Q: The target is a PAS domain-containing protein from Pseudomonadota, possibly just one domain of it.

Target sequence: MSTASQPRGLLTHLRLRRRDAHLEGRLAAIERSQAVIEFDLDGTILDANANFLDAFGCRLEDVRGRHHRMFVDADEAAGEGYREFWRALGRGEFLSGQFRRLRPDGREVWLQATYNPLFDDAGRPVRVVKFASDITAQKQRDLDTGGQIAAIEQAMAVI

Starting minibinder: MSKKEKRKQQVEALLQQEKIQEELAELYLENPDDEELKKFPVQMMEYYEKLINDENVSEEDKKILRKRKEKAKKIYKQVFKEDN

Modelled complex:
């Protein structure tokens, strides 16, 4: 009953539509340019593409069934803002922003992302798909440029 | 982080993904029976409107969002007119 009436996740839709030659190039561009991950409404990870897994240095079997909070700083994950974030998505609200996340090894990943609720035939939200770009290198350059400018100004008297 | 800086990050993320959003909207037009794909243009127009009405979004960004909303609306109207 429940599995037969559930809509397919977006990643499943994209993979099925890859067989249509007209759509193949367009869908491949999405998969190449975006980290994609899908959740249920409580934040449980249902699926993720290679770009997401590569950005976080993990395998799908290690993250599927775990909660999105595994990638979130513990203080943020414990906060009311984080609980409201998932409640808003559960109401069907679209969210976007730049998000600091943590790889399983503790290293920082910055994502520029949208969270998109998906709806069943009755119009109720049932899943969330996240489209993300890894902007960690840009954030590192921004931080490094600020530090390099200060260090260069201090070091100018040495040389 | 200030509310204005948060809204700017939200707008920047949204605008950076315009190509993805356009591709999904066009897939919707080519696949009218797919209910999940039909919902993307509607969700996007609603989110544009939410940000356009937010006091912490700059007027410069609101102007861009209004143009994007109108573009999405025209794509959606093509579907409505064909259904009518």
């Amino acid at each position: 009953m429940s599995t037969a009436s559930q809509p397919r996740g977006l990643l499943t839709h994209l993979r099925l539509r890859r067989r249509d030659a007209h759509l193949e190039g367009r869908l491949a561009a999405i998969e190449r340019s975006q980290a994609v991950i899908e959740f249920d409404l409580d934040g449980t990870i249902l699926d993720a593409n290679a770009n997401f897994l590569d950005a976080f240095g993990c395998r799908l079997e290690d993250v599927r069934g775990r909660h999105h909070r595994m990638f979130v700083d513990a203080d943020e994950a414990a906060g009311e803002g984080y609980r409201e974030f998932w409640r808003a998505l559960g109401r069907g609200e679209f969210l976007s922003g730049q998000f600091r996340r943590l790889r399983p090894d503790g290293r920082e990943v910055w994502l520029q992302a949208t969270y998109n609720p998906l709806f069943d035939d009755a119009g109720r939200p049932v899943r969330v798909v996240k489209f993300a770009s890894d902007i960690t290198a840009q954030k590192q350059r921004d931080l490094d440029t600020g530090g390099q400018i200060a260090a260069i100004e201090q070091a100018m008297a040495v040389i | 982080m200030s509310k204005k800086e948060k809204r700017k990050q939200q707008v920047e993320a949204l605008l950076q993904q315009e190509k993805i959003q356009e591709e999904l909207a066009e897939l919707y037009l080519e696949n009218p029976d797919d209910e999940e794909l039909k919902k993307f243009p509607v969700q996007m127009m609603e989110y544009y409107e939410k940000l356009i009405n937010d006091e912490n979004v700059s007027e410069e960004d609101k102007k861009i969002l209004r143009k994007r909303k109108e573009k999405a609306k025209k794509i959606y109207k093509q579907v409505f007119k064909e259904d009518n």

A: All the structures and changes in binding discussed here are predictions, not measurements.

Q: What does Glu23Ile + Leu37Phe do to the binder?

A: Predicted binding is weaker. Glu23, in the binder's first helix, forms a salt bridge with target Arg26 and rests against Ile30, while Leu37, in the second helix, only grazes target Leu10. The mutant has no reliable placement. Isoleucine cannot keep the salt bridge, but the added bulk at 37 could also matter, and the starting design stays.

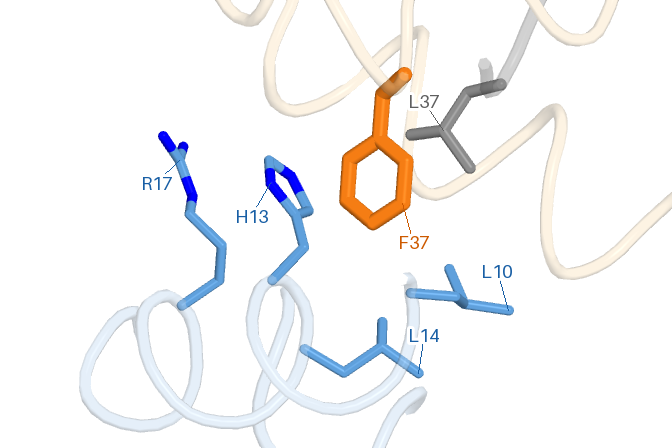
Leu37Phe near target Leu10, His13, Leu14 and Arg17, with the old side chain gray, the new one orange and target residues blue. In every panel, a dashed line is a polar contact in that particular model; the text follows the consensus of the predictions, so the two can differ.

Q: What about Lys39Tyr?

A: Predicted affinity rises sharply. In the second helix, Lys39 lies against target Phe119 and hydrogen-bonds to the backbone of Asp120. Tyrosine gives up that bond but packs against both Phe119 and Gly123. A flat ring probably suits this surface, made of another ring and a residue with no side chain. Binder Glu35 also meets target Asp121, and binder Glu36 gains a salt bridge with target Arg127. This becomes the best design so far.

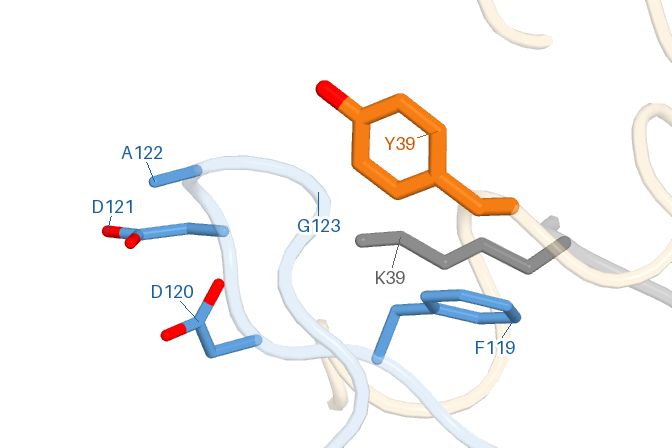
Lys39Tyr beside the target stretch from Phe119 to Gly123.

Q: How does Tyr39Lys + Tyr47Glu compare with that?

A: It is predicted to be very damaging, and no dependable complex emerges. Restoring lysine undoes the previous gain. Tyr47, further along the same helix, packs against target Phe94, Leu95 and Ser96 and hydrogen-bonds to Ser96. Its replacement may add to the loss, but the reversal alone could explain much of it.

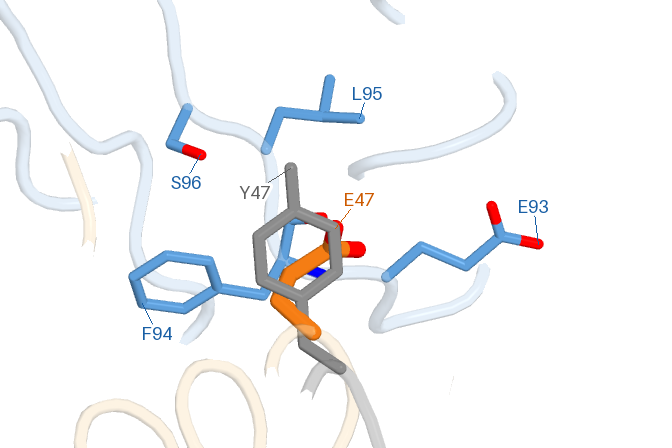
Tyr47Glu, overlaid on the earlier pose, with target Glu93, Phe94, Leu95 and Ser96.

Q: And Tyr39Leu?

A: Predicted binding is much weaker, with the binder's position left uncertain. Leucine is hydrophobic, but it is shorter than tyrosine and branched. The patch at target Phe119 and Gly123 seems to need the ring's reach or shape, or perhaps its hydroxyl. Tyr39 stays.

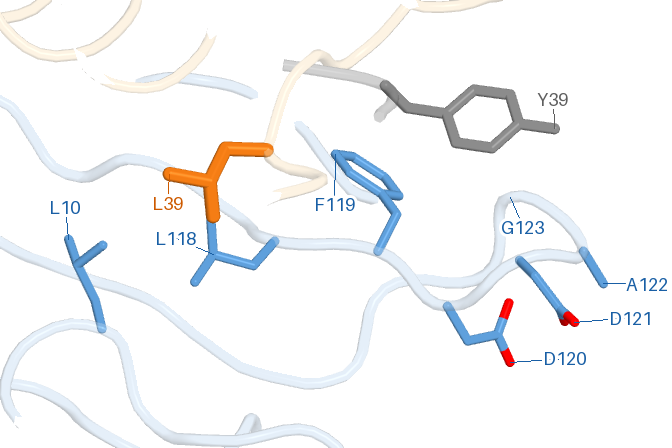
Tyr39Leu, overlaid on the earlier pose, near target Leu118, Phe119 and Gly123.

Q: What happens with Ala13Thr + Lys50His?

A: Predicted affinity falls. Ala13, in the first helix, sits against target Ser96, Gly97 and Gln112. Threonine keeps these neighbours, adds Ala113 and hydrogen-bonds to the Gly97 backbone. In the second helix, His50 has no lasting contact to replace the salt bridge between Lys50 and target Glu93. Either that loss or crowding at 13 may outweigh the new contacts.

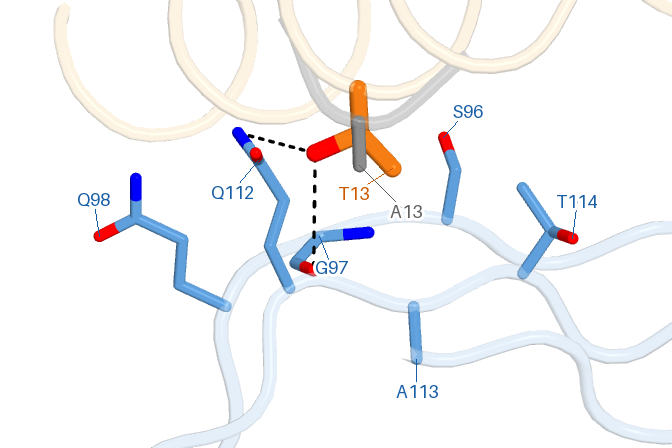
Ala13Thr among target Ser96, Gly97, Gln112 and Ala113.

Q: How does Gln17Arg + Glu23Ile fare?

A: It is predicted to weaken binding greatly, and the complex is poorly defined. Gln17, in the first helix, packs against target Thr114 and Phe131 and hydrogen-bonds to Gln34, Thr114 and the Phe131 backbone. Arginine is longer and charged, so it may not fit that network. Ile23 again removes the partner of target Arg26, which leaves the cause unresolved.

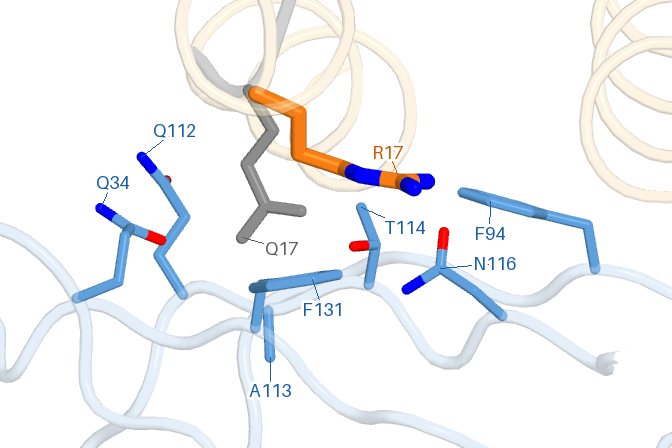
Gln17Arg, overlaid on the earlier pose, near target Gln34, Thr114 and Phe131.

Q: What does Ala13Tyr do alone?

A: Predicted affinity drops steeply, and the binder finds no convincing placement. Alanine's methyl group lets the helix lie close to the target strands carrying Ser96, Gly97 and Gln112. There is probably no room for a ring, a reading that also fits the threonine mutant. Ala13 is kept.

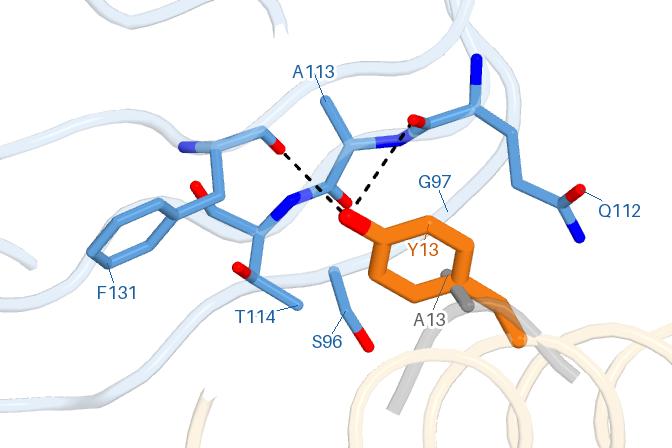
Ala13Tyr facing target Ser96, Gly97, Gln112 and Thr114.

Q: What about Tyr39Lys + Tyr47Gln?

A: Predicted binding is far weaker. Lys39 only brushes target Phe119, Asp120 and Asp121. Gln47 still touches target Phe94 and hydrogen-bonds to Asn116, but leaves Leu95 and Ser96. Binder Ala13, Leu14 and Gln17 also lose contacts, while Gln16 and Leu37 gain some. With the valuable Tyr39 gone again, the cost of Gln47 cannot be separated out.

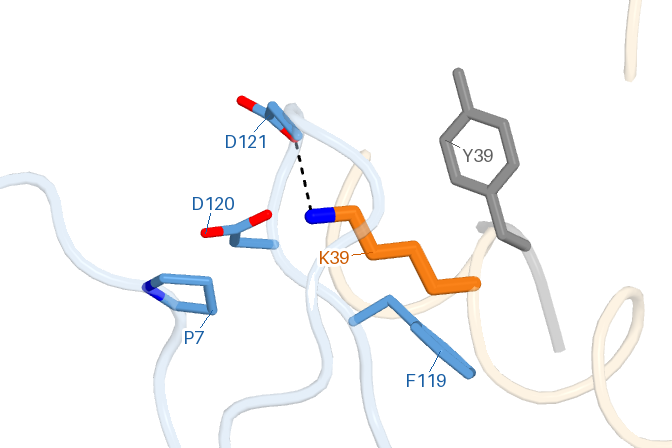
Tyr39Lys near target Pro7, Phe119, Asp120 and Asp121, with the old binder overlaid on the new pose.

Q: And Gln9His + Lys50Arg?

A: The pair is predicted to be highly damaging. Gln9, early in the first helix, packs against and hydrogen-bonds to target Gln98, and the stiffer histidine may not reproduce that fit. Arginine keeps the charge with which Lys50 pairs with target Glu93, though in a different shape. Without a trustworthy model of the complex, neither change can be singled out.

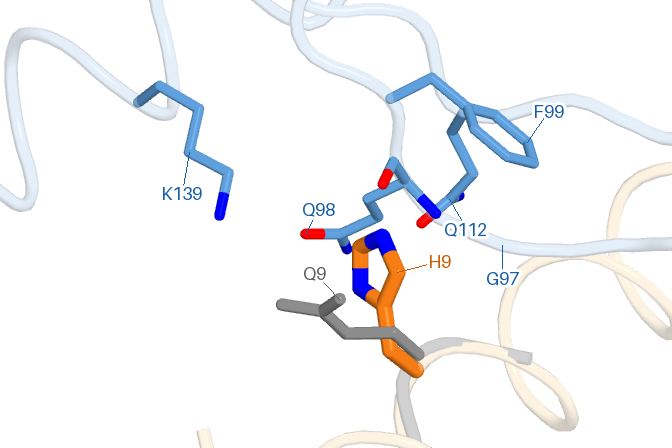
Gln9His, overlaid on the earlier pose, near target Gly97, Gln98 and Gln112.

Q: What comes of Glu23Tyr + Lys38Glu?

A: Predicted affinity falls a long way, and the binder's placement is unclear. Tyr23 cannot form a salt bridge with target Arg26. Lys38, in the second helix, only skims target Asp121, but glutamate there could bring two negative charges together. Both changes plausibly worsen the charge match.

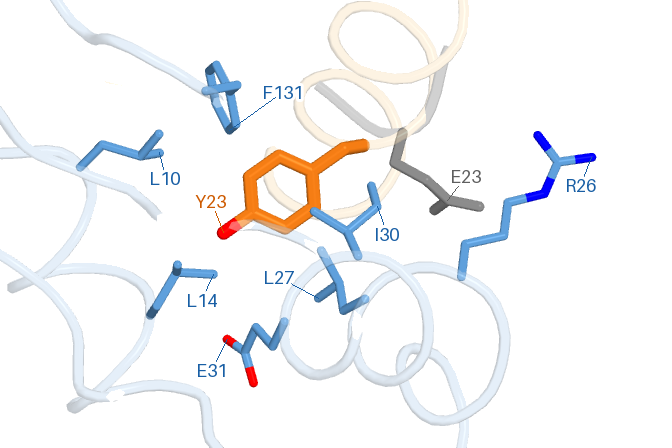
Glu23Tyr near target Arg26, Leu27 and Ile30.

Q: How about Gln16Ala + Glu36Leu?

A: This mutant is predicted to strengthen binding. In the first helix, Ala16 gives up glutamine's hydrogen bond to target Gln112. In the second, Glu36 touches target Pro7 and Leu118 and pairs with Arg127, whereas Leu36 packs against Leu10, His13 and Leu118. Binder Tyr47 loses target Leu95, and binder Lys50 loses its salt bridge. Nonpolar packing at 36 and alanine's preference for helices may both help. Both changes enter the best design so far.

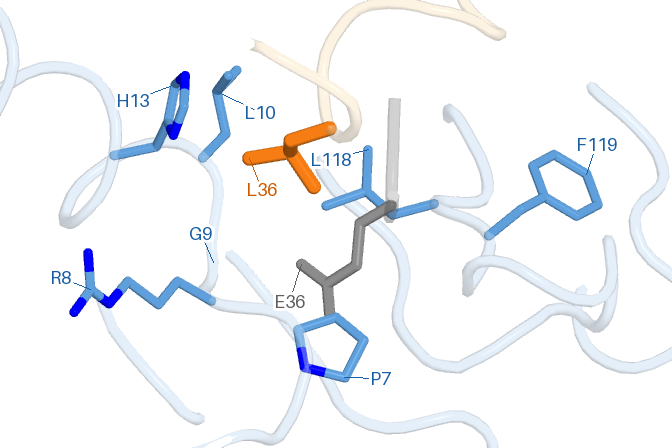
Glu36Leu among target Pro7, Leu10, His13 and Leu118.

Q: What does Gln17Asp do?

A: Predicted binding is much weaker, with no well-defined complex. Gln17 hydrogen-bonds to target Gln34 and lies against Thr114 and Phe131. Aspartate is shorter, cannot donate a hydrogen bond and brings a charge beside an aromatic ring. Taken with the arginine mutant, this suggests the site prefers a neutral side chain of glutamine's length.

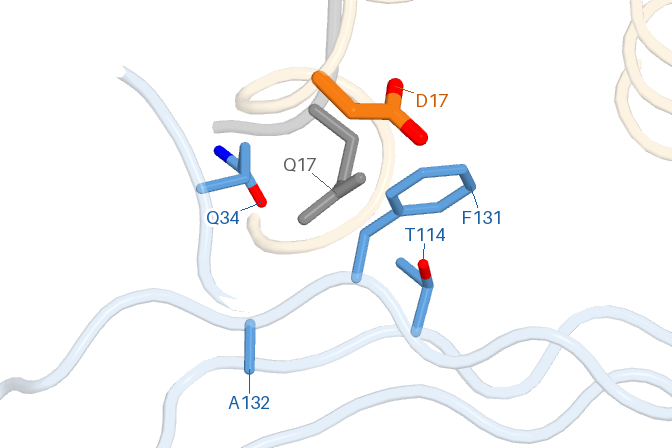
Gln17Asp with target Gln34, Thr114, Phe131 and Ala132.

Q: What happens with Phe40Gln + Tyr47Phe?

A: Predicted affinity falls heavily. Phe40, in the second helix, nestles among target Leu10, Asn116, Leu118, Val129 and Phe131. In the mutant the binder shifts: Gln40 keeps only Leu10 and hydrogen-bonds to target Asn51, while Phe47 leaves target Phe94 and Ser96 for Val36 and Val129. Binder Tyr39 also loses target Phe119. A polar group in that largely hydrophobic patch is a likely cause, although the missing hydroxyl at 47 may contribute.

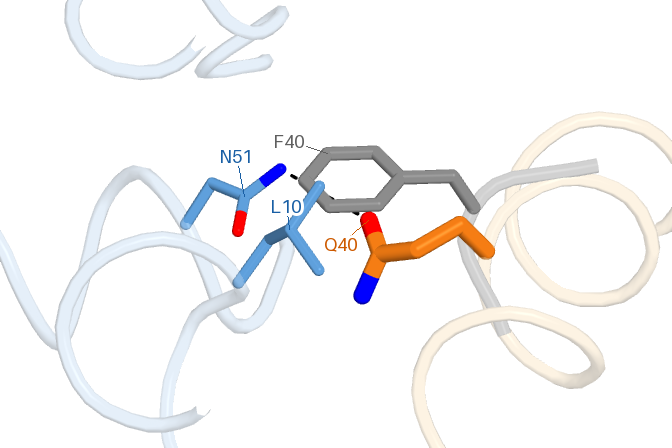
Phe40Gln with target Leu10 and Asn51, with the old binder overlaid on the new pose.

Q: And Gln10Tyr + Tyr47Glu?

A: The pair is predicted to be tolerated, with binding about unchanged. Tyr10, in the first helix, keeps glutamine's packing and backbone hydrogen bond with target Ser96 and adds Phe94. Glu47 still touches Phe94 but loses Ser96. Nearby, binder Leu14 gains a backbone bond to Ser96, while Glu12, Ala13 and Gln43 each lose a contact. The new ring may make up for the old one, so Tyr47 appears replaceable in this setting. The best design so far is unchanged.

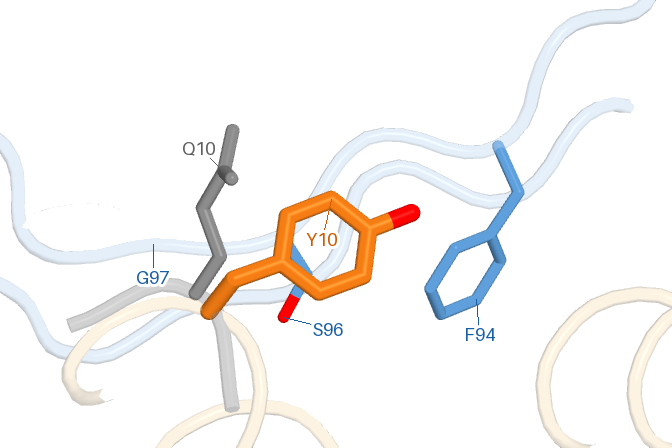
Gln10Tyr beside target Phe94, Ser96 and Gly97.

Q: What about Gln10Leu + Asp34Ser?

A: It is predicted to weaken binding severely, leaving no credible placement. Asp34, in the loop between the binder's first two helices, hydrogen-bonds to target His13 and forms a salt bridge with Arg17. Serine lacks the charge for that bridge. Since position 10 has accepted tyrosine, Ser34 is the likelier cause, though leucine is untested alone.

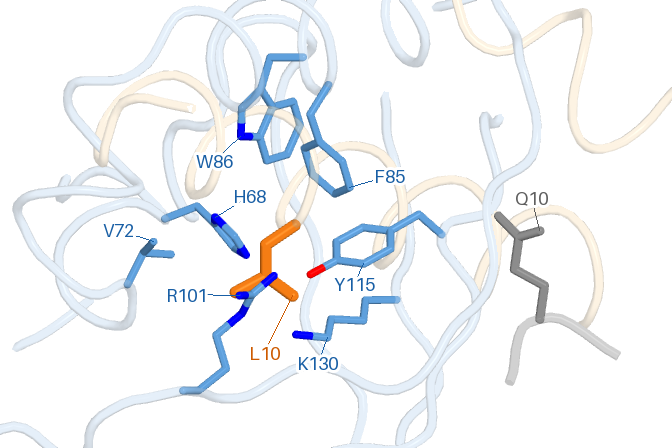
Gln10Leu, overlaid on the earlier pose, with target residues including His68, Phe85, Trp86 and Tyr115.

Q: How does Leu24Ser + Met44Val do?

A: Predicted binding is far weaker. Leu24, in the first helix, packs against target Phe131, whereas serine makes no steady contact. Val44, in the second, still touches target Phe94 as methionine does. Binder Ile20 loses target Ile30 and Tyr39 loses Phe119, though binder Leu27 gains Arg26. Shrinking two hydrophobic side chains probably loosens the packing, and both are less inclined to form helices.

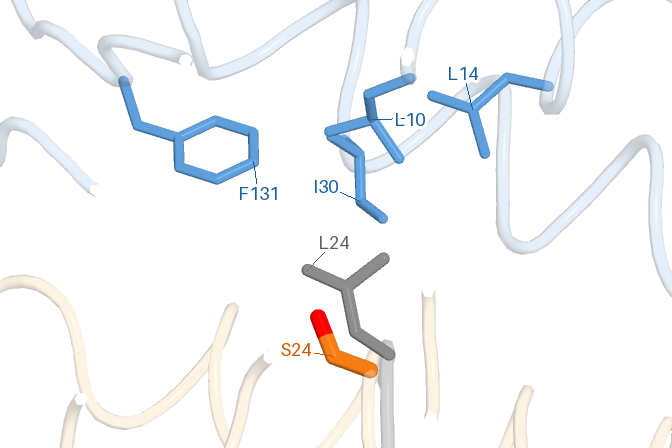
Leu24Ser near target Leu10, Leu14, Ile30 and Phe131.

Q: What does Glu26Tyr + Gln43Tyr give?

A: Predicted affinity drops greatly, and the arrangement of the complex is uncertain. Glu26, in the first helix, forms another salt bridge with target Arg26. Gln43, in the second, packs against target Pro117 and Phe119 and hydrogen-bonds to the Pro117 backbone. The lost charge, a bulky ring at 43, or both could be responsible.

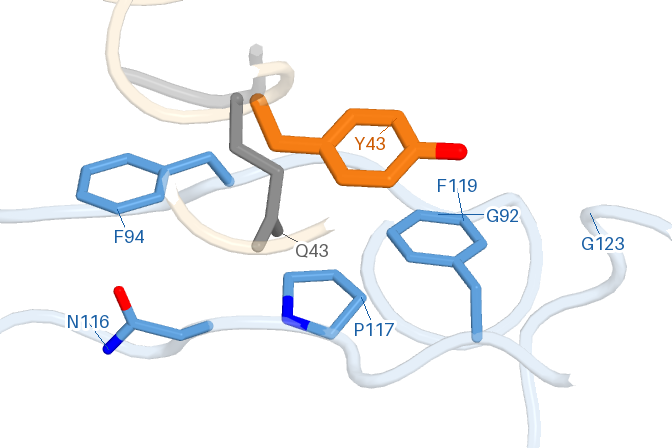
Gln43Tyr, overlaid on the earlier pose, near target Phe94, Pro117 and Phe119.

Q: And Glu35Ala + Gln43Lys?

A: The pair is predicted to be advantageous. Glu35 lies close to target Asp121, which is also negative, and alanine removes that likely repulsion while barely reaching the loop. Lys43 gives up the bond to target Pro117 and lies against Phe94 and Phe119, where its long carbon chain may suit the rings. Binder Tyr47 regains target Leu95, while Ile20 loses Ile30. Either change could drive the gain, and both are kept.

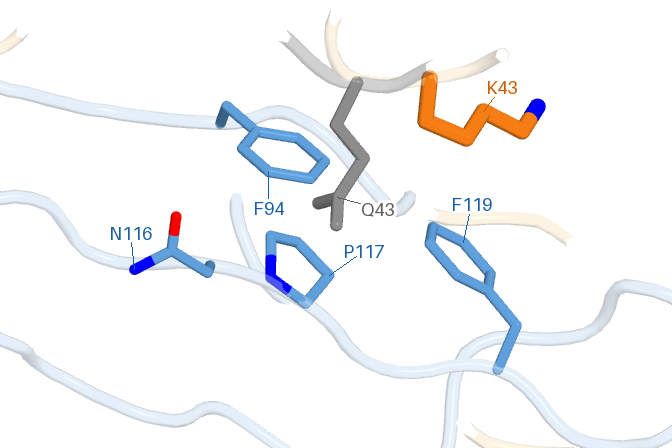
Gln43Lys with target Phe94, Asn116, Pro117 and Phe119.

Q: Which design is best overall?

A: That last mutant, which carries Gln16Ala + Glu35Ala + Glu36Leu + Lys39Tyr + Gln43Lys. Its predicted binding is far stronger than the starting design's, and its interface is modelled with confidence.

Final sequence: MSKKEKRKQQVEALLAQEKIQEELAELYLENPDDALLKYFPVKMMEYYEKLINDENVSEEDKKILRKRKEKAKKIYKQVFKEDN

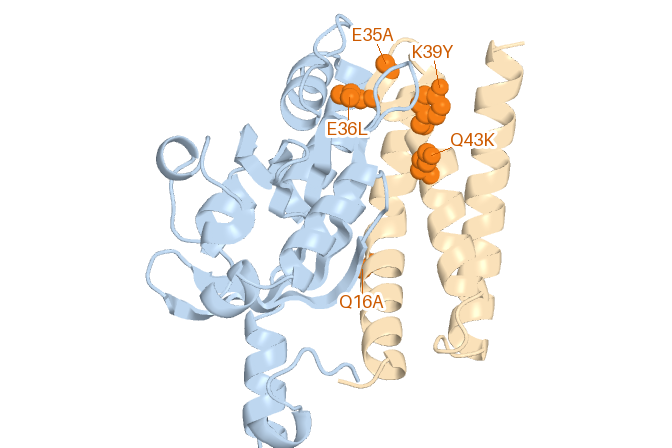
The whole final complex, with the target pale blue, the binder pale orange and side chains that differ from the start as orange spheres.

Q: What does this target want from a binder?

A: The predictions favor two helices that cover its nonpolar patches and match the charges around them. Single changes give the clearest evidence: tyrosine at binder position 39 against target Phe119 and Gly123, a small alanine at 13 against Ser96 and Gly97, and glutamine at 17 between Gln34, Thr114 and Phe131.

Paired changes suggest keeping hydrophobic side chains at binder positions 24, 40 and 44, near target Phe131 and Phe94, and an aromatic ring near target Phe94 and Ser96, supplied from 47 or perhaps 10. They also favor acidic residues at 23 and 34, facing target Arg26 and Arg17. Ala16 with Leu36, and Ala35 with Lys43, are predicted to help as pairs.

The predictions argue against bulk at 13, charge at 17, lysine or leucine at 39 and, less certainly, polar replacements at 24 and 40 or acidic side chains beside target Asp121.